# Fitting an antibody to the helical face of a DUF3813 protein

A helical surface rich in charged and polar side chains is an awkward thing to bind. Those groups are comfortable in water, and an antibody that covers them must repay the lost hydration with complementary charges, hydrogen bonds and close packing. Our target, a bacterial DUF3813 domain-containing protein, offers such a surface, with a few hydrophobic residues mixed in.

Target sequence: MGNQLFQQARESVAYASSVAGGAVQGDKHEAIMKAKNALSSAFVNSTDAERAQLREFQQTIESI

Starting antibody Fv: VH: EVQLVESGGGLVQPGGSLRLSCAASGYTFSSYGLNWVRQAPGKGLEWVGMIIPSNDITRYNQKFKDRFTISVDKSKNTLYLQMNSLRAEDTAVYYCARDIGPVLPDALDYWGQGTLVTVSS VL: DIQMTQSPSSLSASVGDRVTITCRASKTIYADLAWYQQKPGKAPKLLIYSASKLQSGVPSRFSGSGSGTDFTLTISSLQPEDFATYYCQQYLSDPYTFGQGTKVEIK

Predicted starting complex, target first:
């Protein structure tokens, strides 16, 4: 079991990517905003390794 | 074009207080973290702290946590640094700088030209 | 705090030279490293982020490499406008510390 906030951030970014790509029905803007909030929340208590991954997730959100 | 303009520097005596401002334009203010970085004369760069304007999360170099406060006024697209109990070693050019990424601390892609704070008795 | 140590502290070079500057972190920072250029009286300018990604508008003669603890900035053919001080910065863990700087001077 990993950091719950980190897992939520990962899932939120994946969901936003799926909405942006058309694989899942949803509001793209709302999904991206939710993912950004999840990234910010996860960062506070993340390990160094998790923080490096959260920055990669941020790059994904920037690209969609 | 993204612009950051610092102001409010000047000469202050030890123990004094000063508030610096950084006016931001050319981008959506709430979408990017903003940082204060200082540079003492002839010295290197030192990170002071940052704020994420969308949720007001702040992070500080612990060296400054009890004396310096970072805040924003989103209606004015302005970042502030409140400095209290100033010491001679706080003499520096203070820069504001924007995170390249939207919500996490990151590399700093735009910088202002800085404002000089001189703390001298 | 994560200590960032640059080498060398200064160097002299001629236009056209290949210049290499190194930065070492006191513990792994993965790829969360930036390089900045600063000229006298001016603010720093971002060159490289994520250890190896070139910032928009930065000439391709600049490149970054490395991960973990050892990082390198390379200028493949030094130009007159490249005489400046260069700083690395880690942004993995606060405080987001800078290296002490490397001054590149004309020979």
């Amino acid at each position: 079991m990993g950091n719950q906030l980190f897992q939520q951030a990962r899932e939120s970014v994946a969901y936003a990517s799926s909405v942006a790509g058309g694989a899942v029905q949803g509001d793209k803007h709302e999904a991206i905003m939710k993912a950004k909030n999840a990234l910010s929340s996860a960062f506070v208590n993340s390990t160094d390794a998790e923080r490096a991954q959260l920055r990669e997730f941020q790059q994904t959100i920037e690209s969609i | 074009e993204v612009q950051l303009v610092e102001s409010g520097g000047g000469l202050v005596q030890p123990g004094g207080s000063l508030r610096l401002s950084c006016a931001a334009s050319g981008y959506t203010f709430s979408s990017y973290g903003l940082n204060w970085v200082r540079q003492a004369p002839g010295k290197g760069l030192e990170w002071v702290g940052m704020i994420i304007p969308s949720n007001d999360i702040t992070r500080y170099n612990q060296k400054f946590k009890d004396r310096f406060t970072i805040s924003v006024d989103k209606s004015k697209n302005t970042l502030y640094l409140q400095m209290n109990s100033l010491r001679a070693e706080d003499t520096a050019v203070y820069y504001c700088a924007r995170d390249i990424g939207p919500v996490l601390p990151d590399a700093l892609d735009y910088w202002g030209q800085g404002t000089l704070v001189t703390v001298s008795s | 705090d994560i200590q960032m140590t640059q080498s060398p502290s200064s160097l002299s070079a001629s236009v056209g030279d290949r210049v290499t500057i190194t930065c070492r972190a006191s513990k792994t920072i993965y790829a969360d490293l930036a390089w900045y250029q600063q000229k006298p009286g001016k603010a720093p300018k971002l060159l490289i982020y994520s250890a190896s990604k070139l910032q928009s508008g930065v000439p391709s003669r600049f490149s970054g490499s490395g991960s973990g603890t050892d990082f390198t900035l390379t200028i493949s053919s030094l130009q007159p406008e490249d005489f400046a001080t260069y700083y690395c910065q880690q942004y993995l863990s606060d405080p987001y510390t800078f290296g002490q700087g490397t001054k590149v001077e004309i020979k």

H: and L: mark the antibody's heavy and light chains, each numbered sequentially, and residues without a prefix belong to the target. All structures here are computer models, so every effect on binding is a prediction and not a measurement.

Each mutant is built on the current lead and compared with it. The first lead is the starting Fv, which the model cannot place reliably on the target.

## 1. H:D106N

This mutation neutralizes H:Asp106 in CDR-H3 while keeping roughly its shape. The aspartate has no known partners yet. Predicted binding is about the same. The mutant's position is just as uncertain, which tells us little about the charge, and the lead stays.

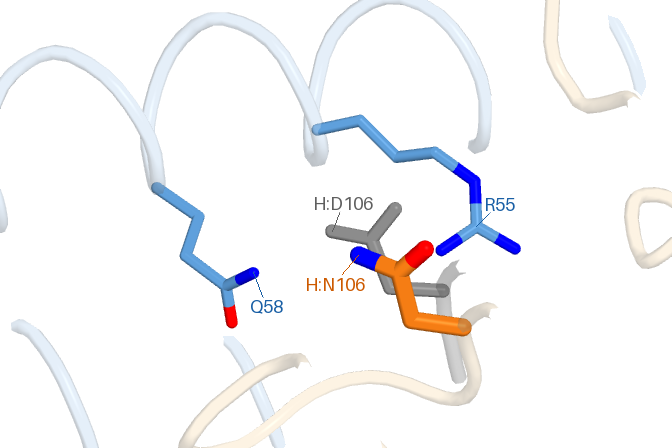
H:D106N near Arg55 and Gln58, with the old side chain in gray, the new one in orange and target residues in blue. These views use one predicted model apiece and draw its polar contacts as dashes; the text follows the consensus of the predictions, so the two can differ.

## 2. L:K27R + L:Y30P

In CDR-L1, L:Lys27 becomes another cation and L:Tyr30 becomes proline. Neither starts with dependable contacts. The calculation disfavors the pair, and it is dropped. Proline could strain the loop, but with no reliable complex to inspect, neither mutation can be singled out.

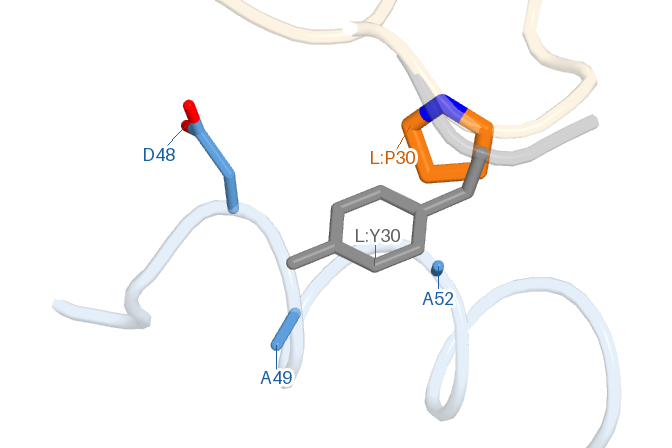
L:Y30P beside Asp48, Ala49 and Ala52.

## 3. H:L104Y + L:Y30Q

H:Leu104 in CDR-H3 grows into an aromatic residue, while L:Tyr30 trades its ring for an amide. Their partners are still unknown. Computed binding goes down. This mutant also fails to settle on the target, leaving the cause open and the starting Fv in the lead.

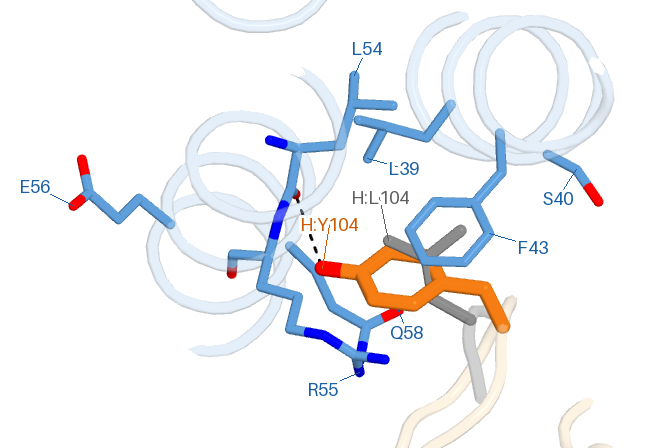
H:L104Y among target residues including Leu39, Phe43, Leu54 and Arg55.

## 4. H:G101L

H:Gly101 in CDR-H3, with no established contacts, gains a hydrophobic side chain. Predicted binding is essentially unchanged. The leucine rests against Gln58, suggesting that there is room here but little reward for nonpolar bulk alone. The mutation is not kept.

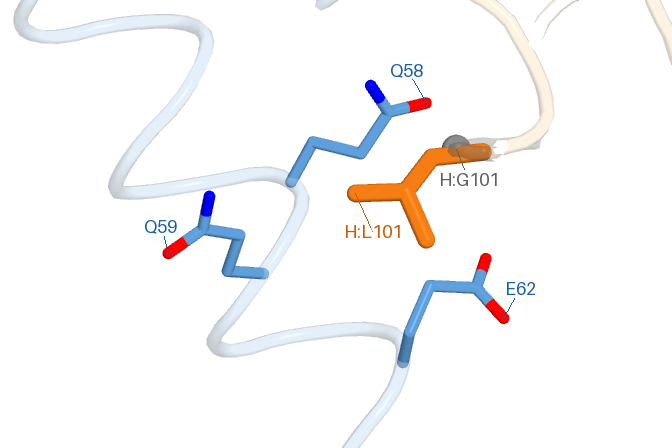
H:G101L near Gln58, Gln59 and Glu62.

## 5. H:G101R

The same glycine now becomes a long, positively charged arginine. Predicted binding is stronger, and this mutant becomes the current lead.

H:Arg101 only grazes Gln58, Gln59 and Glu62, so direct contacts explain little. A cation plausibly suits this polar, acidic patch better than leucine does. The antibody now has a defined position, giving us an interface to read.

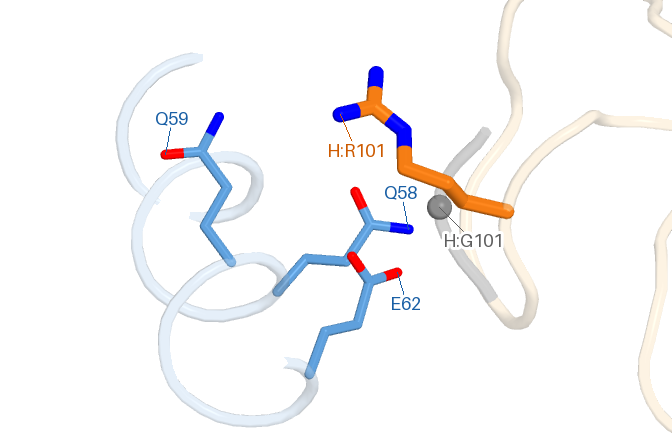
H:G101R alongside Gln58, Gln59 and Glu62.

## 6. H:L104P + L:Y91R

H:Leu104 nestles among Leu39, Phe43, Leu54, Arg55 and Gln58, while L:Tyr91 in CDR-L3 lies against Arg55. Replacing them with proline and arginine makes predicted binding much weaker, and the pair is discarded.

The antibody no longer docks consistently. Proline may fill the leucine's space poorly, and the new arginine may repel Arg55. Either could be enough.

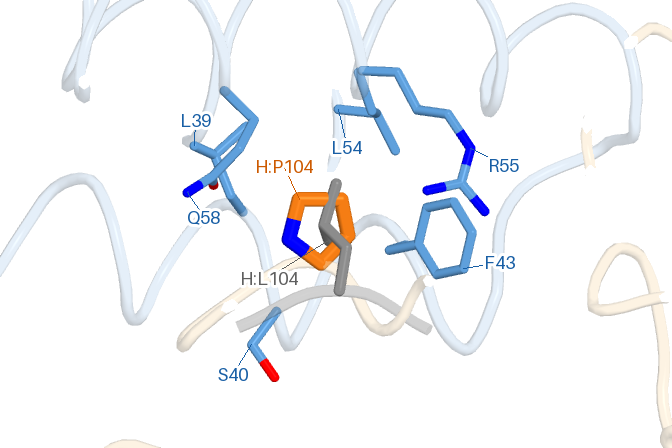
H:L104P with Leu39, Ser40, Phe43, Leu54, Arg55 and Gln58.

## 7. L:D32V + L:Y91F

Both positions face Arg55: L:Asp32 in CDR-L1 forms a salt bridge with it, and L:Tyr91 packs against it. The mutations remove a carboxylate and a hydroxyl. Computed binding falls sharply, so the lead is unchanged.

No dependable complex remains. Perhaps Arg55 loses polar company and gets too little in return from a small valine, though the two effects cannot be separated.

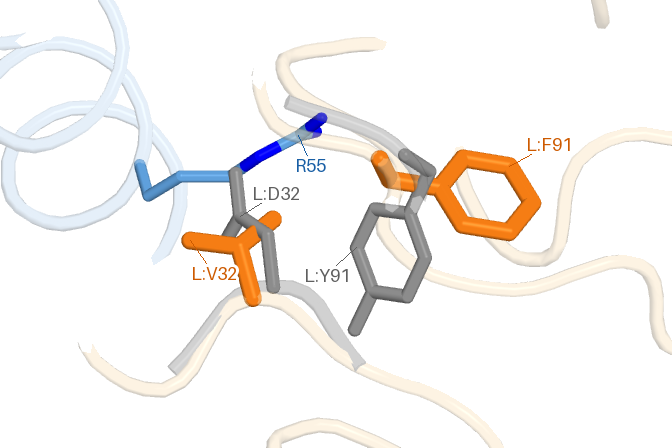
L:D32V + L:Y91F near Arg55, superimposed on the earlier design's pose.

## 8. L:D32W + L:Y96V

Here tryptophan replaces L:Asp32, the salt-bridge partner of Arg55, and valine replaces L:Tyr96, a CDR-L3 residue that brushes Phe43 and Arg51. The calculation favors this mutant, and both mutations carry forward.

L:Trp32 spreads across Phe43, Arg51, Ala52 and Arg55, while L:Val96 makes no lasting contact. Elsewhere, H:Arg59 meets Phe43, L:Tyr30 leaves Ala49, and L:Tyr91 leaves Arg55. A broad indole can cover hydrophobic surface and lie against arginines, which may compensate for the salt bridge as valine at L:32 could not. Still, neither mutation is tested alone, so the gain belongs to the pair.

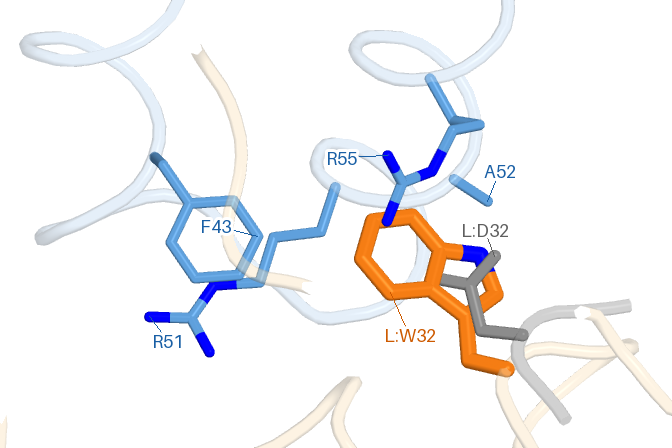
L:D32W with Phe43, Arg51, Ala52 and Arg55.

## 9. H:I57V + H:L104V

H:Ile57 in CDR-H2 touches Ser41, and H:Leu104 still sits among Leu39, Phe43, Leu54, Arg55 and Gln58. Each loses one carbon. The result is strongly disfavored by the calculation and is set aside.

The model can no longer place the antibody with confidence. Even conservative trimming may leave gaps, at either position or both.

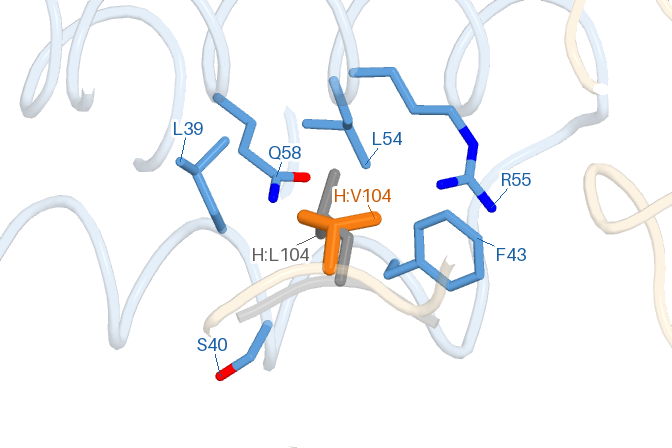
H:L104V amid Leu39, Ser40, Phe43, Leu54, Arg55 and Gln58.

## 10. H:L104E + H:D106Q

This mutant puts an acid in the largely hydrophobic surroundings of H:Leu104 and neutralizes H:Asp106, which now forms a salt bridge with Arg55. Computed binding drops steeply, and the lead holds.

The docking becomes uncertain again. Burying a carboxylate beside Phe43 and Leu54 is probably costly, and glutamine cannot reproduce the ion pair.

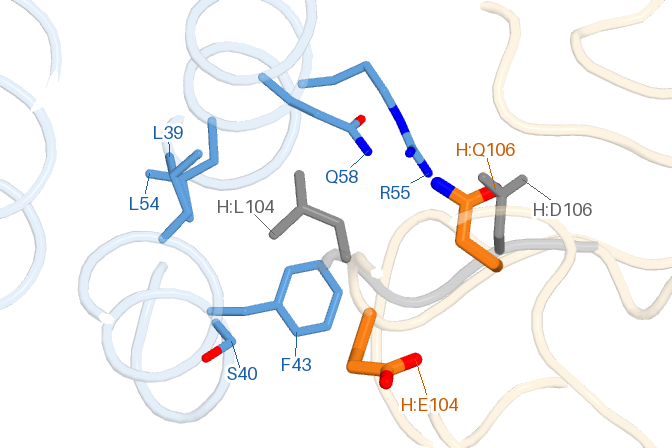
H:L104E + H:D106Q overlaid on the earlier design's pose, near residues including Phe43, Leu54 and Arg55.

## 11. L:Y30F

L:Tyr30 leans on Ala52, and this mutation removes only its hydroxyl. Predicted binding is weaker, so tyrosine stays. The phenylalanine still touches Ala52, and the contacts do not explain the loss. The hydroxyl may help by interacting with water or with the antibody itself.

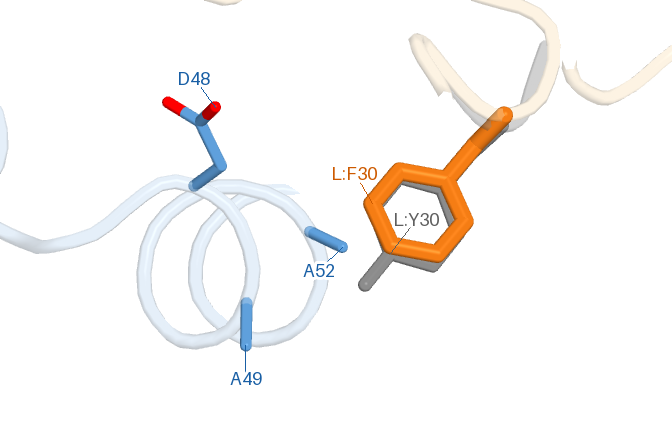
L:Y30F next to Asp48, Ala49 and Ala52.

## 12. L:I29V

L:Ile29 in CDR-L1 has no persistent contact with the target. Shortening it leaves computed binding about level. Valine makes no steady contact either, and presumably supports the loop similarly. The lead keeps isoleucine.

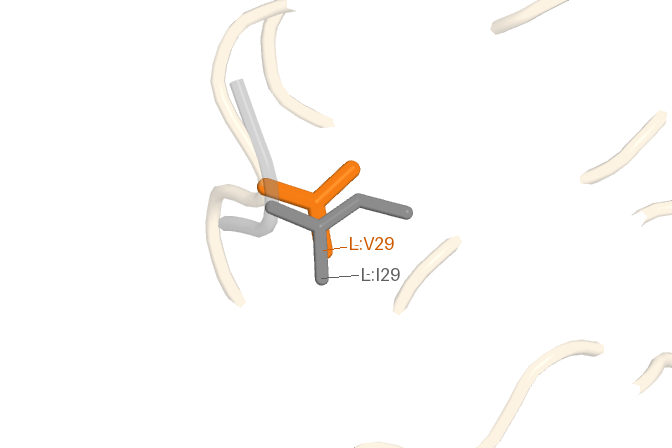
L:I29V, with no target residue near enough to show.

## 13. H:R101T + H:D106G

H:Arg101 now lies close to the like-charged Arg55, while H:Asp106 pairs with that same residue. Removing both charges makes predicted binding far weaker, and the mutant is rejected.

It has no well-defined position on the target. Any relief from repulsion seems outweighed by losing the salt bridge, the arginine's reach or the loop's shape.

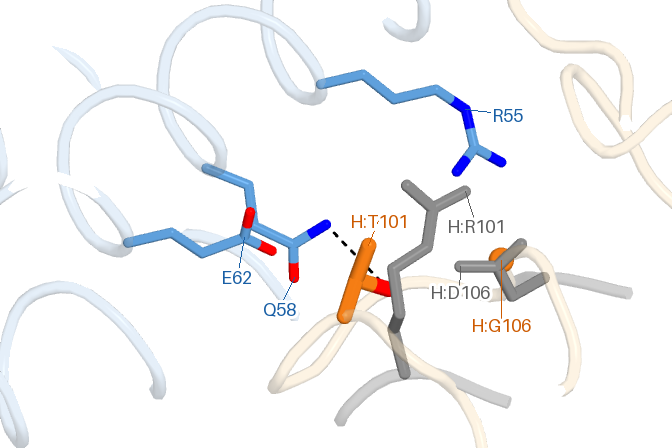
H:R101T + H:D106G near Arg55, Gln58 and Glu62.

## 14. H:A107G

H:Ala107 in CDR-H3 makes no steady contact with the target, and the mutation deletes its methyl group. Computed binding goes up by a large margin, making this the current lead.

The glycine has no steady target contact either, but its neighbors shift. H:Arg101 gains a hydrogen bond to Gln58 and a salt bridge to Glu62, and H:Val103 meets Ser40. Meanwhile H:Leu104 gives up Leu39 and Arg55, and L:Leu92 stops packing against Arg51. Glycine's smaller size or greater backbone freedom probably lets the loop seat better.

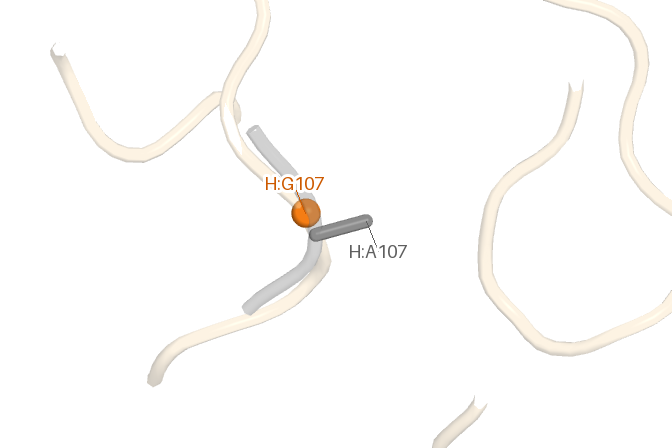
H:A107G, with no target residue within drawing range.

## 15. H:I57T + H:R59A

In CDR-H2, H:Ile57 touches Ser41, while H:Arg59 lies across Phe43 and Val44, close to the positive Arg51. Swapping in threonine and alanine is heavily disfavored by the calculation, and neither is kept.

The antibody loses its defined placement. The packing of these larger side chains likely matters more than the repulsion removed, though their shares are unknown.

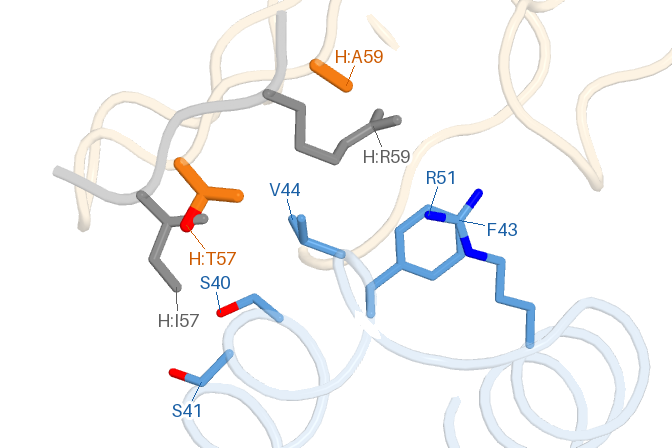
H:I57T + H:R59A near Ser40, Ser41, Phe43, Val44 and Arg51.

## What this target wants

The best design is mutant 14, carrying H:G101R + H:A107G + L:D32W + L:Y96V. Its predicted binding is far stronger than the starting Fv's, and its interface is modeled with confidence.

Final sequence: VH: EVQLVESGGGLVQPGGSLRLSCAASGYTFSSYGLNWVRQAPGKGLEWVGMIIPSNDITRYNQKFKDRFTISVDKSKNTLYLQMNSLRAEDTAVYYCARDIRPVLPDGLDYWGQGTLVTVSS VL: DIQMTQSPSSLSASVGDRVTITCRASKTIYAWLAWYQQKPGKAPKLLIYSASKLQSGVPSRFSGSGSGTDFTLTISSLQPEDFATYYCQQYLSDPVTFGQGTKVEIK

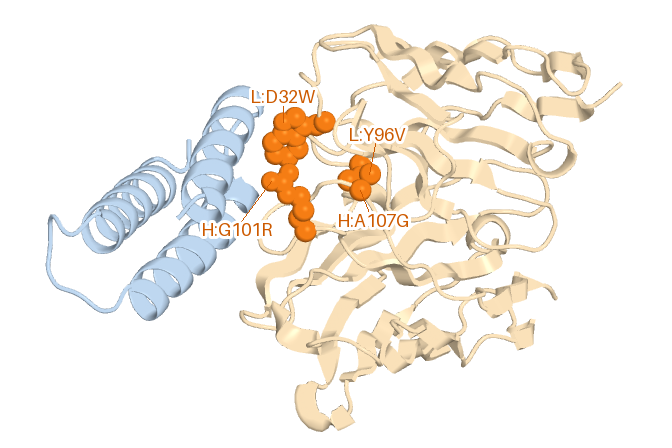
The final complex, with the target in pale blue, the antibody in pale orange and the mutated side chains as orange spheres.

The predictions favor close packing around Phe43: leucine at H:104, proline at H:105, a broad aromatic at L:32 and arginine's long stem at H:59. H:Ile57, H:Val103 and L:Tyr30 extend the coverage.

Around that center, they favor matched charges. H:Asp106 pairs with Arg55, H:Arg101 with Glu62, L:Asp94 with Arg51 and L:Lys27 with Asp48. Hydrogen bonds join H:Asn55 to Ser40 and L:Ser93 to Asp48, and glycine at H:107 appears to help CDR-H3 fit.

The calculations argue against removing the L:Tyr30 hydroxyl. They also discourage replacing H:Leu104, trimming H:Ile57 and H:Arg59, or stripping the charge from H:Asp106 once it pairs with Arg55, although those warnings all rest on double mutants.